Single edits to a nanobody against a DUF465 domain-containing protein

An arginine on a helix of the target lies at the centre of this site, where the binder's CDR3 loop meets it with backbone hydrogen bonds, a salt bridge and nonpolar packing. The target is a DUF465 domain-containing protein from Bacteroidales, and the binder is a 125-residue nanobody. All complexes are computer models, and the outcomes drawn from them are predictions rather than measurements.

Target sequence: MKPFELRLAELHSRNSNHLRNLRAFAADADRIAAISREERQLIHEQIEHMSRLDAVLEQRMKLHNIPV

Starting nanobody: QVQLVESGGGSVQAGGSLRLSCAASGKISSIGVMGWFRQAPGKEREGVAALIILDGRTYYADSVKGRFTVSLDNAKNTVYLQMNSLKPEDTALYYCAALKDATPDDIFDDDLVYWGQGTQVTVSA

Predicted structure:
Amino acid sequence: MKPFELRLAELHSRNSNHLRNLRAFAADADRIAAISREERQLIHEQIEHMSRLDAVLEQRMKLHNIPV
Amino acid sequence: QVQLVESGGGSVQAGGSLRLSCAASGKISSIGVMGWFRQAPGKEREGVAALIILDGRTYYADSVKGRFTVSLDNAKNTVYLQMNSLKPEDTALYYCAALKDATPDDIFDDDLVYWGQGTQVTVSA
């Protein structure tokens, strides 16, 4: 293992954690009810983009034989 | 600055066990990975075992899987390497490493790693 491989895995871990937390926020009816319809739409769009980023980071890890 | 203090190295017969310790101090709040690297004579330094601070995920070199275990005591900011079933090919200088939190632009920056001074592990046949 090289330092950059571990740093890539750590970056993925942080981004996955942010995505998981945003999904939990979006699934919480009380928190969603407290914000505008426009904000809800943007949050769902943000989740879609973050999901694509997570997949890209996983592919970068696979390129370097780093377990996901 | 981060300071790393290693201990626990030594000599052991094949099949034996050792436990390495590395205490971290200083500006440790921005450290995302702690782990162990080793360098044998005539070889490049290689990652042996590492732990991601945020989620506790661990990574091991194939040559040590099932024999070595990395762990962290958060209260003491101390990472350990439990080395079991030691082989002569494990003989190396072992370095504790602390890696700064990665950002998208600095993944390949080797300057973002703090190194200990190293502790010798010698495994005799």
């Amino acid at each position: 293992m090289k330092p950059f491989e571990l740093r890539l895995a750590e970056l993925h871990s942080r981004n996955s954690n942010h995505l998981r937390n945003l999904r939990a926020f979006a699934a919480d009816a009380d928190r969603i009810a407290a914000i505008s319809r426009e904000e809800r739409q943007l949050i769902h769009e943000q989740i879609e983009h973050m999901s694509r980023l997570d997949a890209v980071l996983e592919q970068r890890m696979k390129l370097h034989n780093i377990p996901v | 600055q981060v300071q790393l203090v290693e201990s626990g190295g030594g000599s052991v017969q094949a099949g034996g066990s050792l436990r390495l310790s590395c205490a971290a101090s200083g500006k440790i709040s921005s450290i995302g990975v702690m782990g162990w690297f080793r360098q044998a004579p005539g070889k490049e330094r290689e990652g042996v075992a590492a732990l991601i601070i945020l989620d506790g995920r661990t990574y091991y070199a194939d040559s040590v899987k099932g024999r070595f275990t990395v762990s962290l005591d958060n209260a003491k900011n101390t990472v350990y390497l439990q080395m079991n079933s030691l082989k002569p090919e494990d003989t190396a200088l072992y370095y504790c490493a602390a890696l700064k939190d990665a950002t998208p632009d600095d993944i390949f920056d080797d300057d973002l790693v703090y190194w200990g001074q190293g502790t010798q592990v010698t495994v005799s046949a």

Residues are numbered sequentially along each chain, not by an antibody scheme. The central arginine is target Arg7, on a helical face running from Pro3 to Asn17. Binder CDR2 covers the stretch around Ala9 and Ser13 and reaches the target's C-terminal loop. Each trial makes one edit to the parent, the best design so far.

Trial 1 changes binder isoleucine 107 to threonine, and predicted binding is about equal to the parent's. In CDR3, Ile107 packs against target Phe4, Arg7, Leu8 and Leu11, whereas threonine reaches only Leu11. New packing of binder Asp101 on target Arg14 and binder Ala102 on Leu11 may compensate. The parent is unchanged.

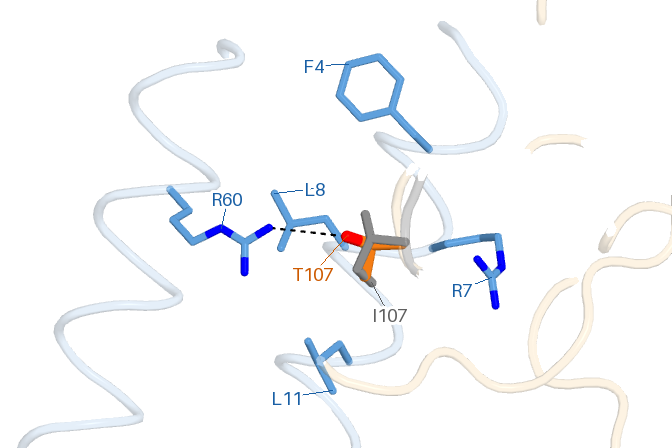
Isoleucine 107 to threonine, with the old side chain gray, the new one orange, and target Phe4, Arg7, Leu8 and Leu11 blue. The close-ups each come from a single predicted structure, whose polar contacts are dashed; a bond that most other predictions lack is treated as absent in the text.

Trial 2, valine 33 to serine, is thought to leave the binder far less able to bind. This CDR1 valine rests against target Leu6 and Glu10. The variant cannot be placed reliably on the target, but a smaller, polar side chain probably leaves Leu6 poorly covered. Valine stays.

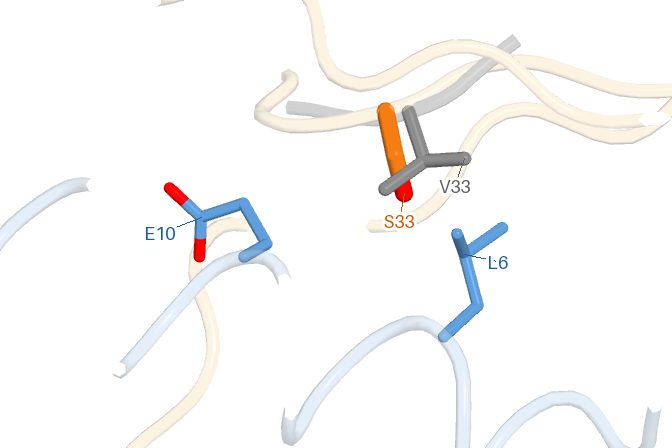
Valine 33 to serine, with target Leu6 and Glu10.

In trial 3, alanine 102 to valine, the modeled interface binds far worse. Ala102 in CDR3 touches target Arg7, and its backbone hydrogen bonds to Glu10 and Arg14. No dependable complex emerges with valine. The loop lies so close to the helix here that a branched side chain may push it out of position, and the edit is dropped.

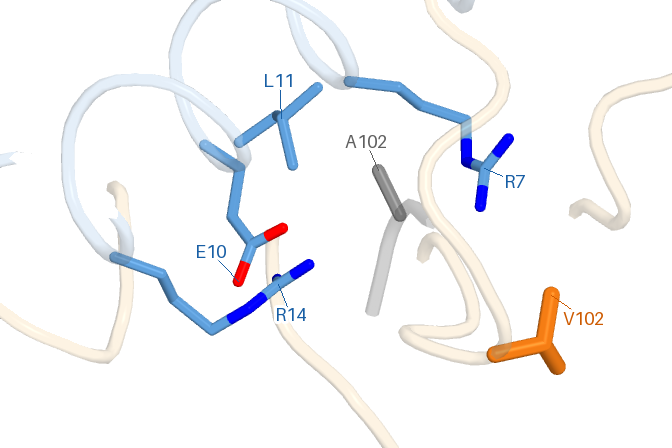
Alanine 102 to valine, laid onto the parent's pose, with target Arg7, Glu10, Leu11 and Arg14.

Trial 4 changes isoleucine 107 to arginine, and predicted binding is impaired. The variant's position on the target is uncertain. A long, positively charged side chain seems ill suited to the nonpolar patch of target Phe4, Leu8 and Leu11, especially beside Arg7. Isoleucine is retained.

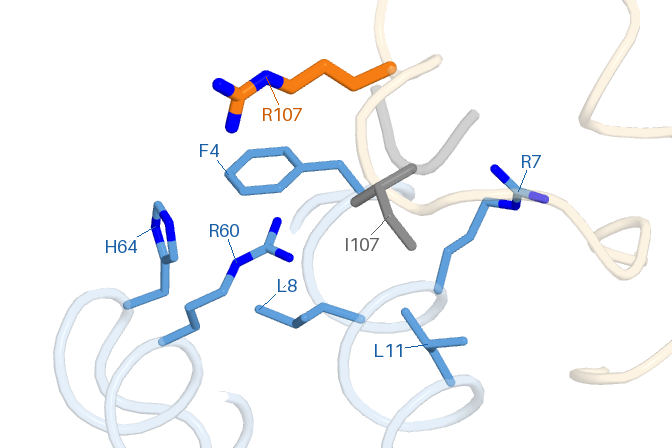
Isoleucine 107 to arginine, overlaid on the parent's pose, with target Phe4, Arg7, Leu8, Leu11 and Arg60.

Modeling of trial 5, phenylalanine 108 to methionine, suggests that the binder loses affinity. Both side chains contact target Phe4 from CDR3, but with methionine the neighboring binder Ile107 no longer does. A flexible chain may support this corner less well than a flat ring. The edit is discarded.

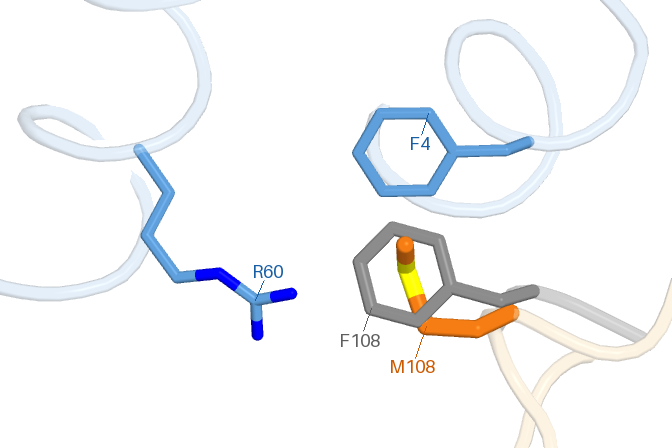
Phenylalanine 108 to methionine, with target Phe4 and Arg60.

In trial 6, the binder bearing isoleucine 52 to asparagine is predicted to underperform the parent by a wide margin. Ile52 in CDR2 lies against target Ala9 and Glu10. The variant has no trustworthy binding geometry, plausibly because a polar amide is a poor partner for the methyl group of Ala9. The parent stands.

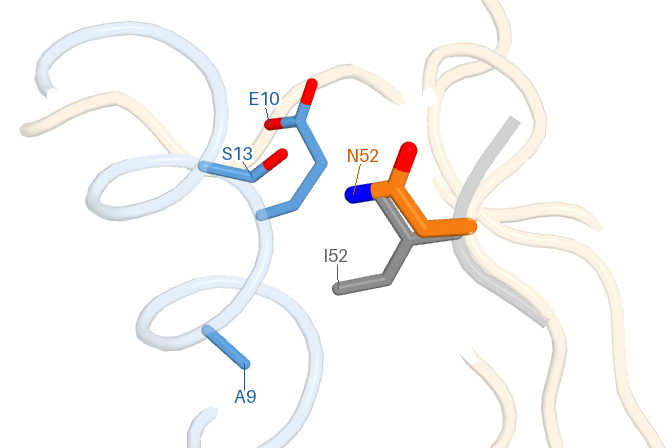
Isoleucine 52 to asparagine, placed on the parent's pose, with target Ala9, Glu10 and Ser13.

Trial 7, isoleucine 107 to tyrosine, gives predicted binding worse than the parent's. The model does not settle on a clear arrangement, so the new contacts are unknown. With threonine tolerated and both arginine and tyrosine disfavored, the space among target Phe4, Leu8 and Leu11 appears to suit a compact, branched residue. The edit is not kept.

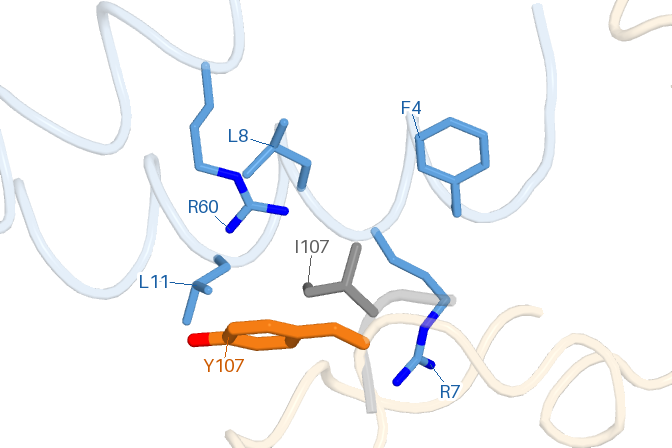
Isoleucine 107 to tyrosine, with target Phe4, Arg7, Leu8 and Leu11.

Trial 8, arginine 57 to lysine, is expected to leave the binder better able to bind. At the edge of CDR2, Arg57 only grazes target His12, Ser13, Met61 and Val68, and lysine brushes Val68 alone. Binder Leu99 also loses its packing on target Arg7. These contacts do not explain the gain. The Lys57 variant becomes the parent.

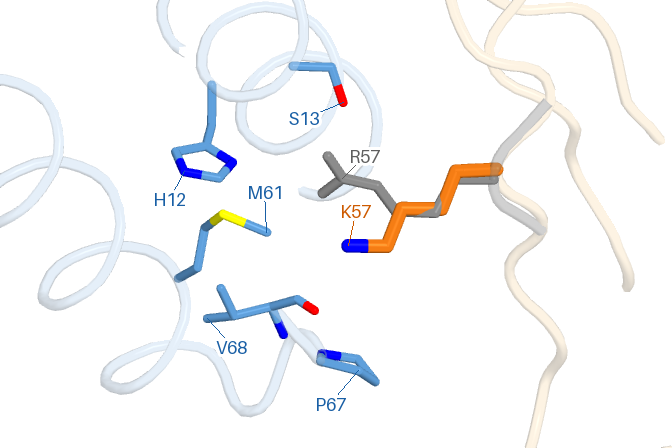
Arginine 57 to lysine, with target His12, Ser13, Met61 and Val68.

For trial 9, tyrosine 59 to serine, the computed interface binds far worse. The CDR2 tyrosine spans two parts of the target, Leu6 and Ala9 on the helix and Ile66 and Pro67 in the C-terminal loop. Serine is presumably too small to bridge them, and the variant yields no reliable complex. Tyrosine stays.

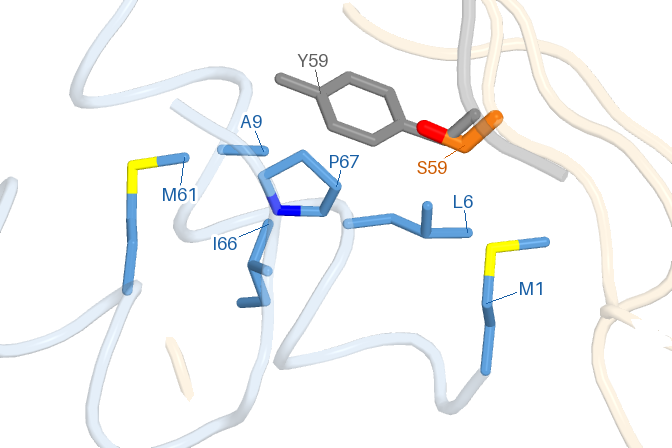
Tyrosine 59 to serine, with target Leu6, Ala9, Ile66 and Pro67.

Under aspartate 101 to lysine, in trial 10, predicted binding is improved. Asp101 in CDR3 puts a negative charge close to target Glu10, and the salt bridge it makes with Arg14 in the starting model is not seen in the parent. Lysine packs against Glu10 and keeps the backbone hydrogen bond to Arg7. Binder Leu99 regains contact with Arg7, and the backbone of binder Ile107 adds a hydrogen bond to it. Relief of charge repulsion is a likely contributor. Lys101 joins Lys57 in the parent.

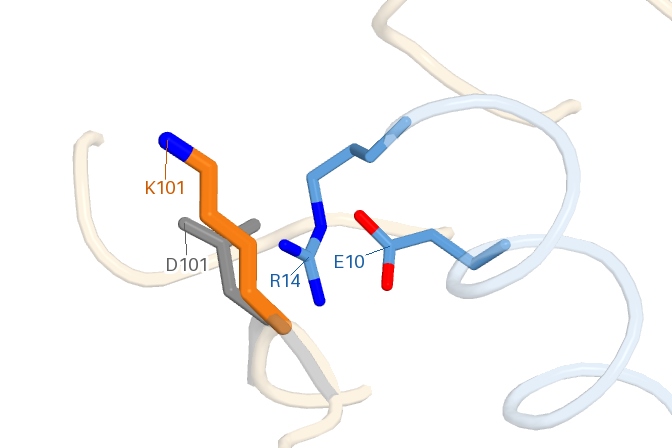
Aspartate 101 to lysine, with target Glu10 and Arg14.

In trial 11, aspartate 106 to tyrosine, modeling indicates a loss of affinity. This CDR3 aspartate holds target Arg7 by both a backbone hydrogen bond and a salt bridge, and tyrosine preserves only the former. Added packing of binder Tyr59 on target Met1 and binder Ala102 on Leu11 apparently cannot replace the charge pair. Aspartate is retained.

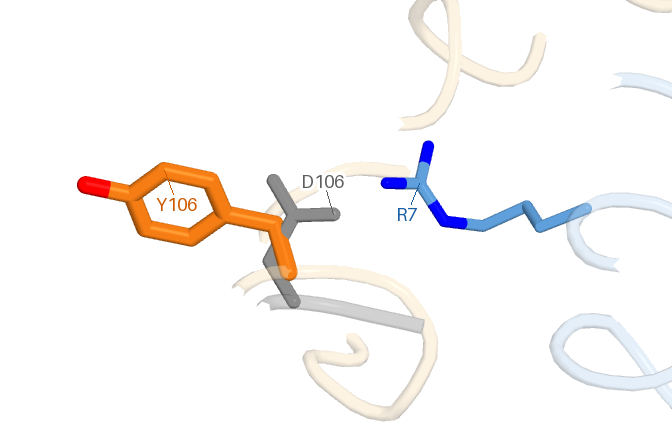
Aspartate 106 to tyrosine, with target Arg7.

The binder bearing lysine 100 to tryptophan, in trial 12, is predicted to perform like the parent. Either residue meets target Arg7 through the CDR3 backbone, which may be why the side chain matters little. Binder Trp115 gains contact with target Pro3, while binder Leu54 loses contact with Ser13 and binder Tyr59 loses its hydrogen bond to the Pro67 backbone. The parent is unchanged.

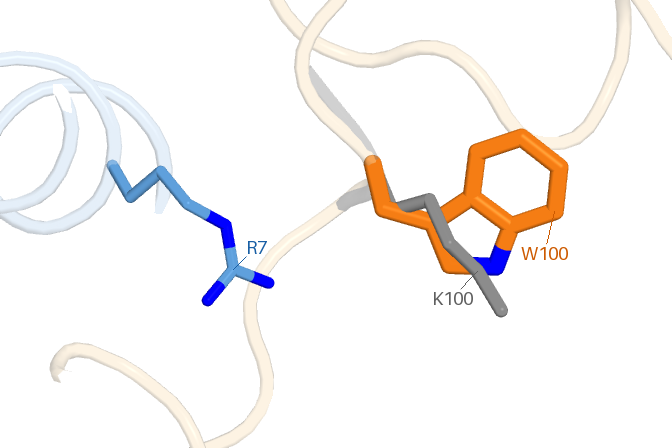
Lysine 100 to tryptophan, with target Arg7.

Trial 13 changes phenylalanine 108 to tyrosine, and predicted binding is better than the parent's. The ring still packs on target Phe4, consistent with the aromatic preference suggested by methionine. The hydroxyl forms no evident new bond, and binder Leu54 loses contact with target Ser13, so the source of the gain is unclear. Tyr108 is carried forward with both lysines.

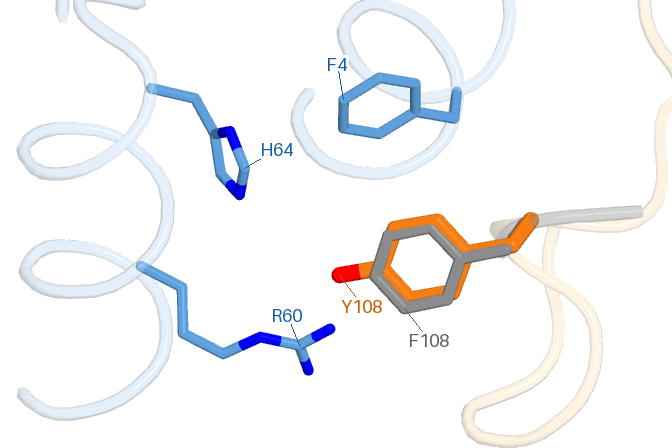
Phenylalanine 108 to tyrosine, with target Phe4, Arg60 and His64.

Trial 14, valine 33 to methionine, is thought to leave the binder less able to bind. Methionine still contacts target Leu6 and Glu10, and binder Tyr59 picks up Met1. However, binder Leu99 loses its packing on target Pro3, and binder Lys101 on Glu10. The longer side chain may crowd CDR3. Given the serine result, this position seems to need something both nonpolar and compact, and valine stays.

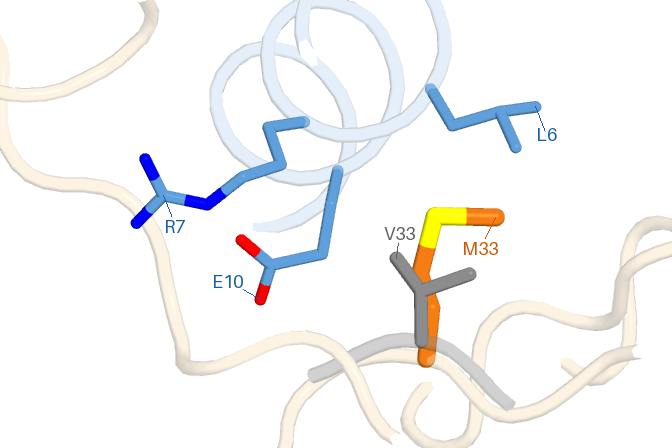
Valine 33 to methionine, with target Leu6, Arg7 and Glu10.

For leucine 54 to arginine, in trial 15, the modeled interface binds worse. Leu54 in CDR2 packs on target Arg14 and Asn17. Arginine keeps these contacts, packs on Ser13, and hydrogen bonds to Asn17 and to both the side chain and backbone of Ser13. It also brings a positive charge close to target Arg20, and that repulsion may outweigh the added bonds. The edit is dropped.

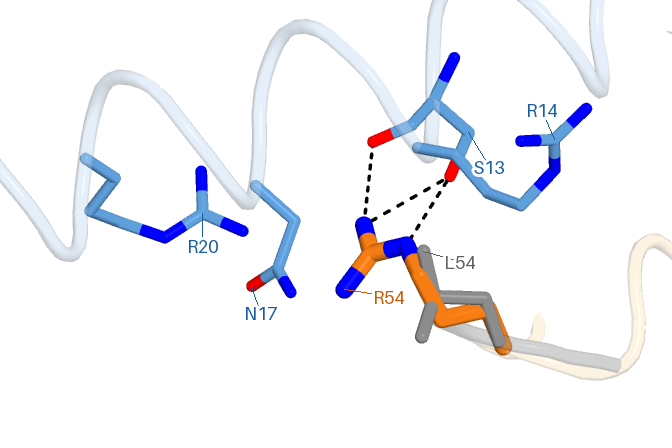
Leucine 54 to arginine, with target Ser13, Arg14, Asn17 and Arg20.

Under isoleucine 52 to lysine, in trial 16, predicted binding is greatly impaired. Lysine keeps contact with target Ala9 but gives up Glu10, instead packing on and hydrogen bonding to Ser13. Binder Leu54 also gains Ser13, while binder Tyr59 loses Ala9. As with asparagine, a polar group seems a poor substitute for branched nonpolar packing here, even with an acidic residue nearby. Isoleucine is retained.

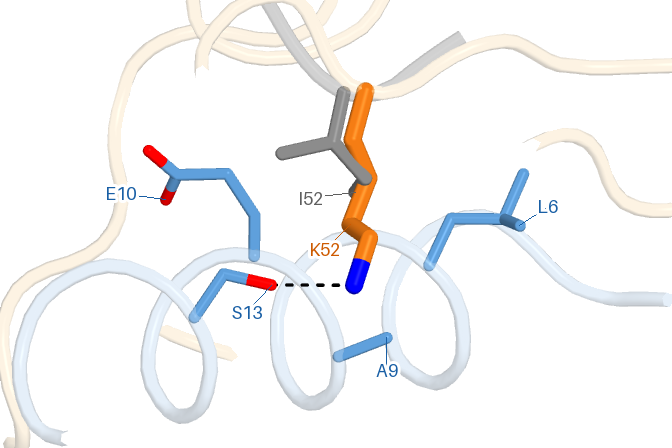
Isoleucine 52 to lysine, with target Leu6, Ala9, Glu10 and Ser13.

The best design is that of trial 13, combining arginine 57 to lysine, aspartate 101 to lysine and phenylalanine 108 to tyrosine. It is predicted to bind far better than the starting nanobody, and its interface is modeled with confidence.

Final nanobody: QVQLVESGGGSVQAGGSLRLSCAASGKISSIGVMGWFRQAPGKEREGVAALIILDGKTYYADSVKGRFTVSLDNAKNTVYLQMNSLKPEDTALYYCAALKKATPDDIYDDDLVYWGQGTQVTVSA

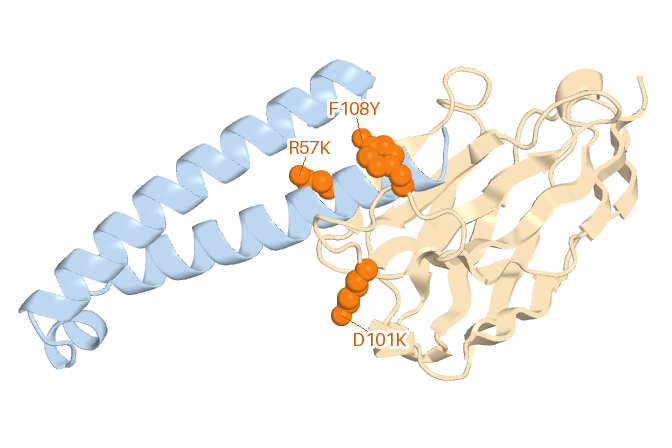
The whole final complex, with the target pale blue, the binder pale orange and the side chains that differ from the start as orange spheres.

Against this target, the predictions favor a CDR3 that holds Arg7 through backbone hydrogen bonds and an acidic side chain at binder position 106. They favor a small residue at 102, lysine over aspartate at 101 beside target Glu10, a compact branched residue at 107, and an aromatic ring, preferably tyrosine, at 108 against target Phe4. Along target Leu6, Ala9 and Glu10, they favor nonpolar packing from binder Val33 and Ile52, with Tyr59 bridging to the C-terminal loop. Lysine is preferred to arginine at 57, and position 100 tolerates tryptophan. They disfavor polar side chains at 33 and 52, added bulk at 33, 102 and 107, loss of the ring at 59 or 108, and a positive charge at 54 near target Arg20.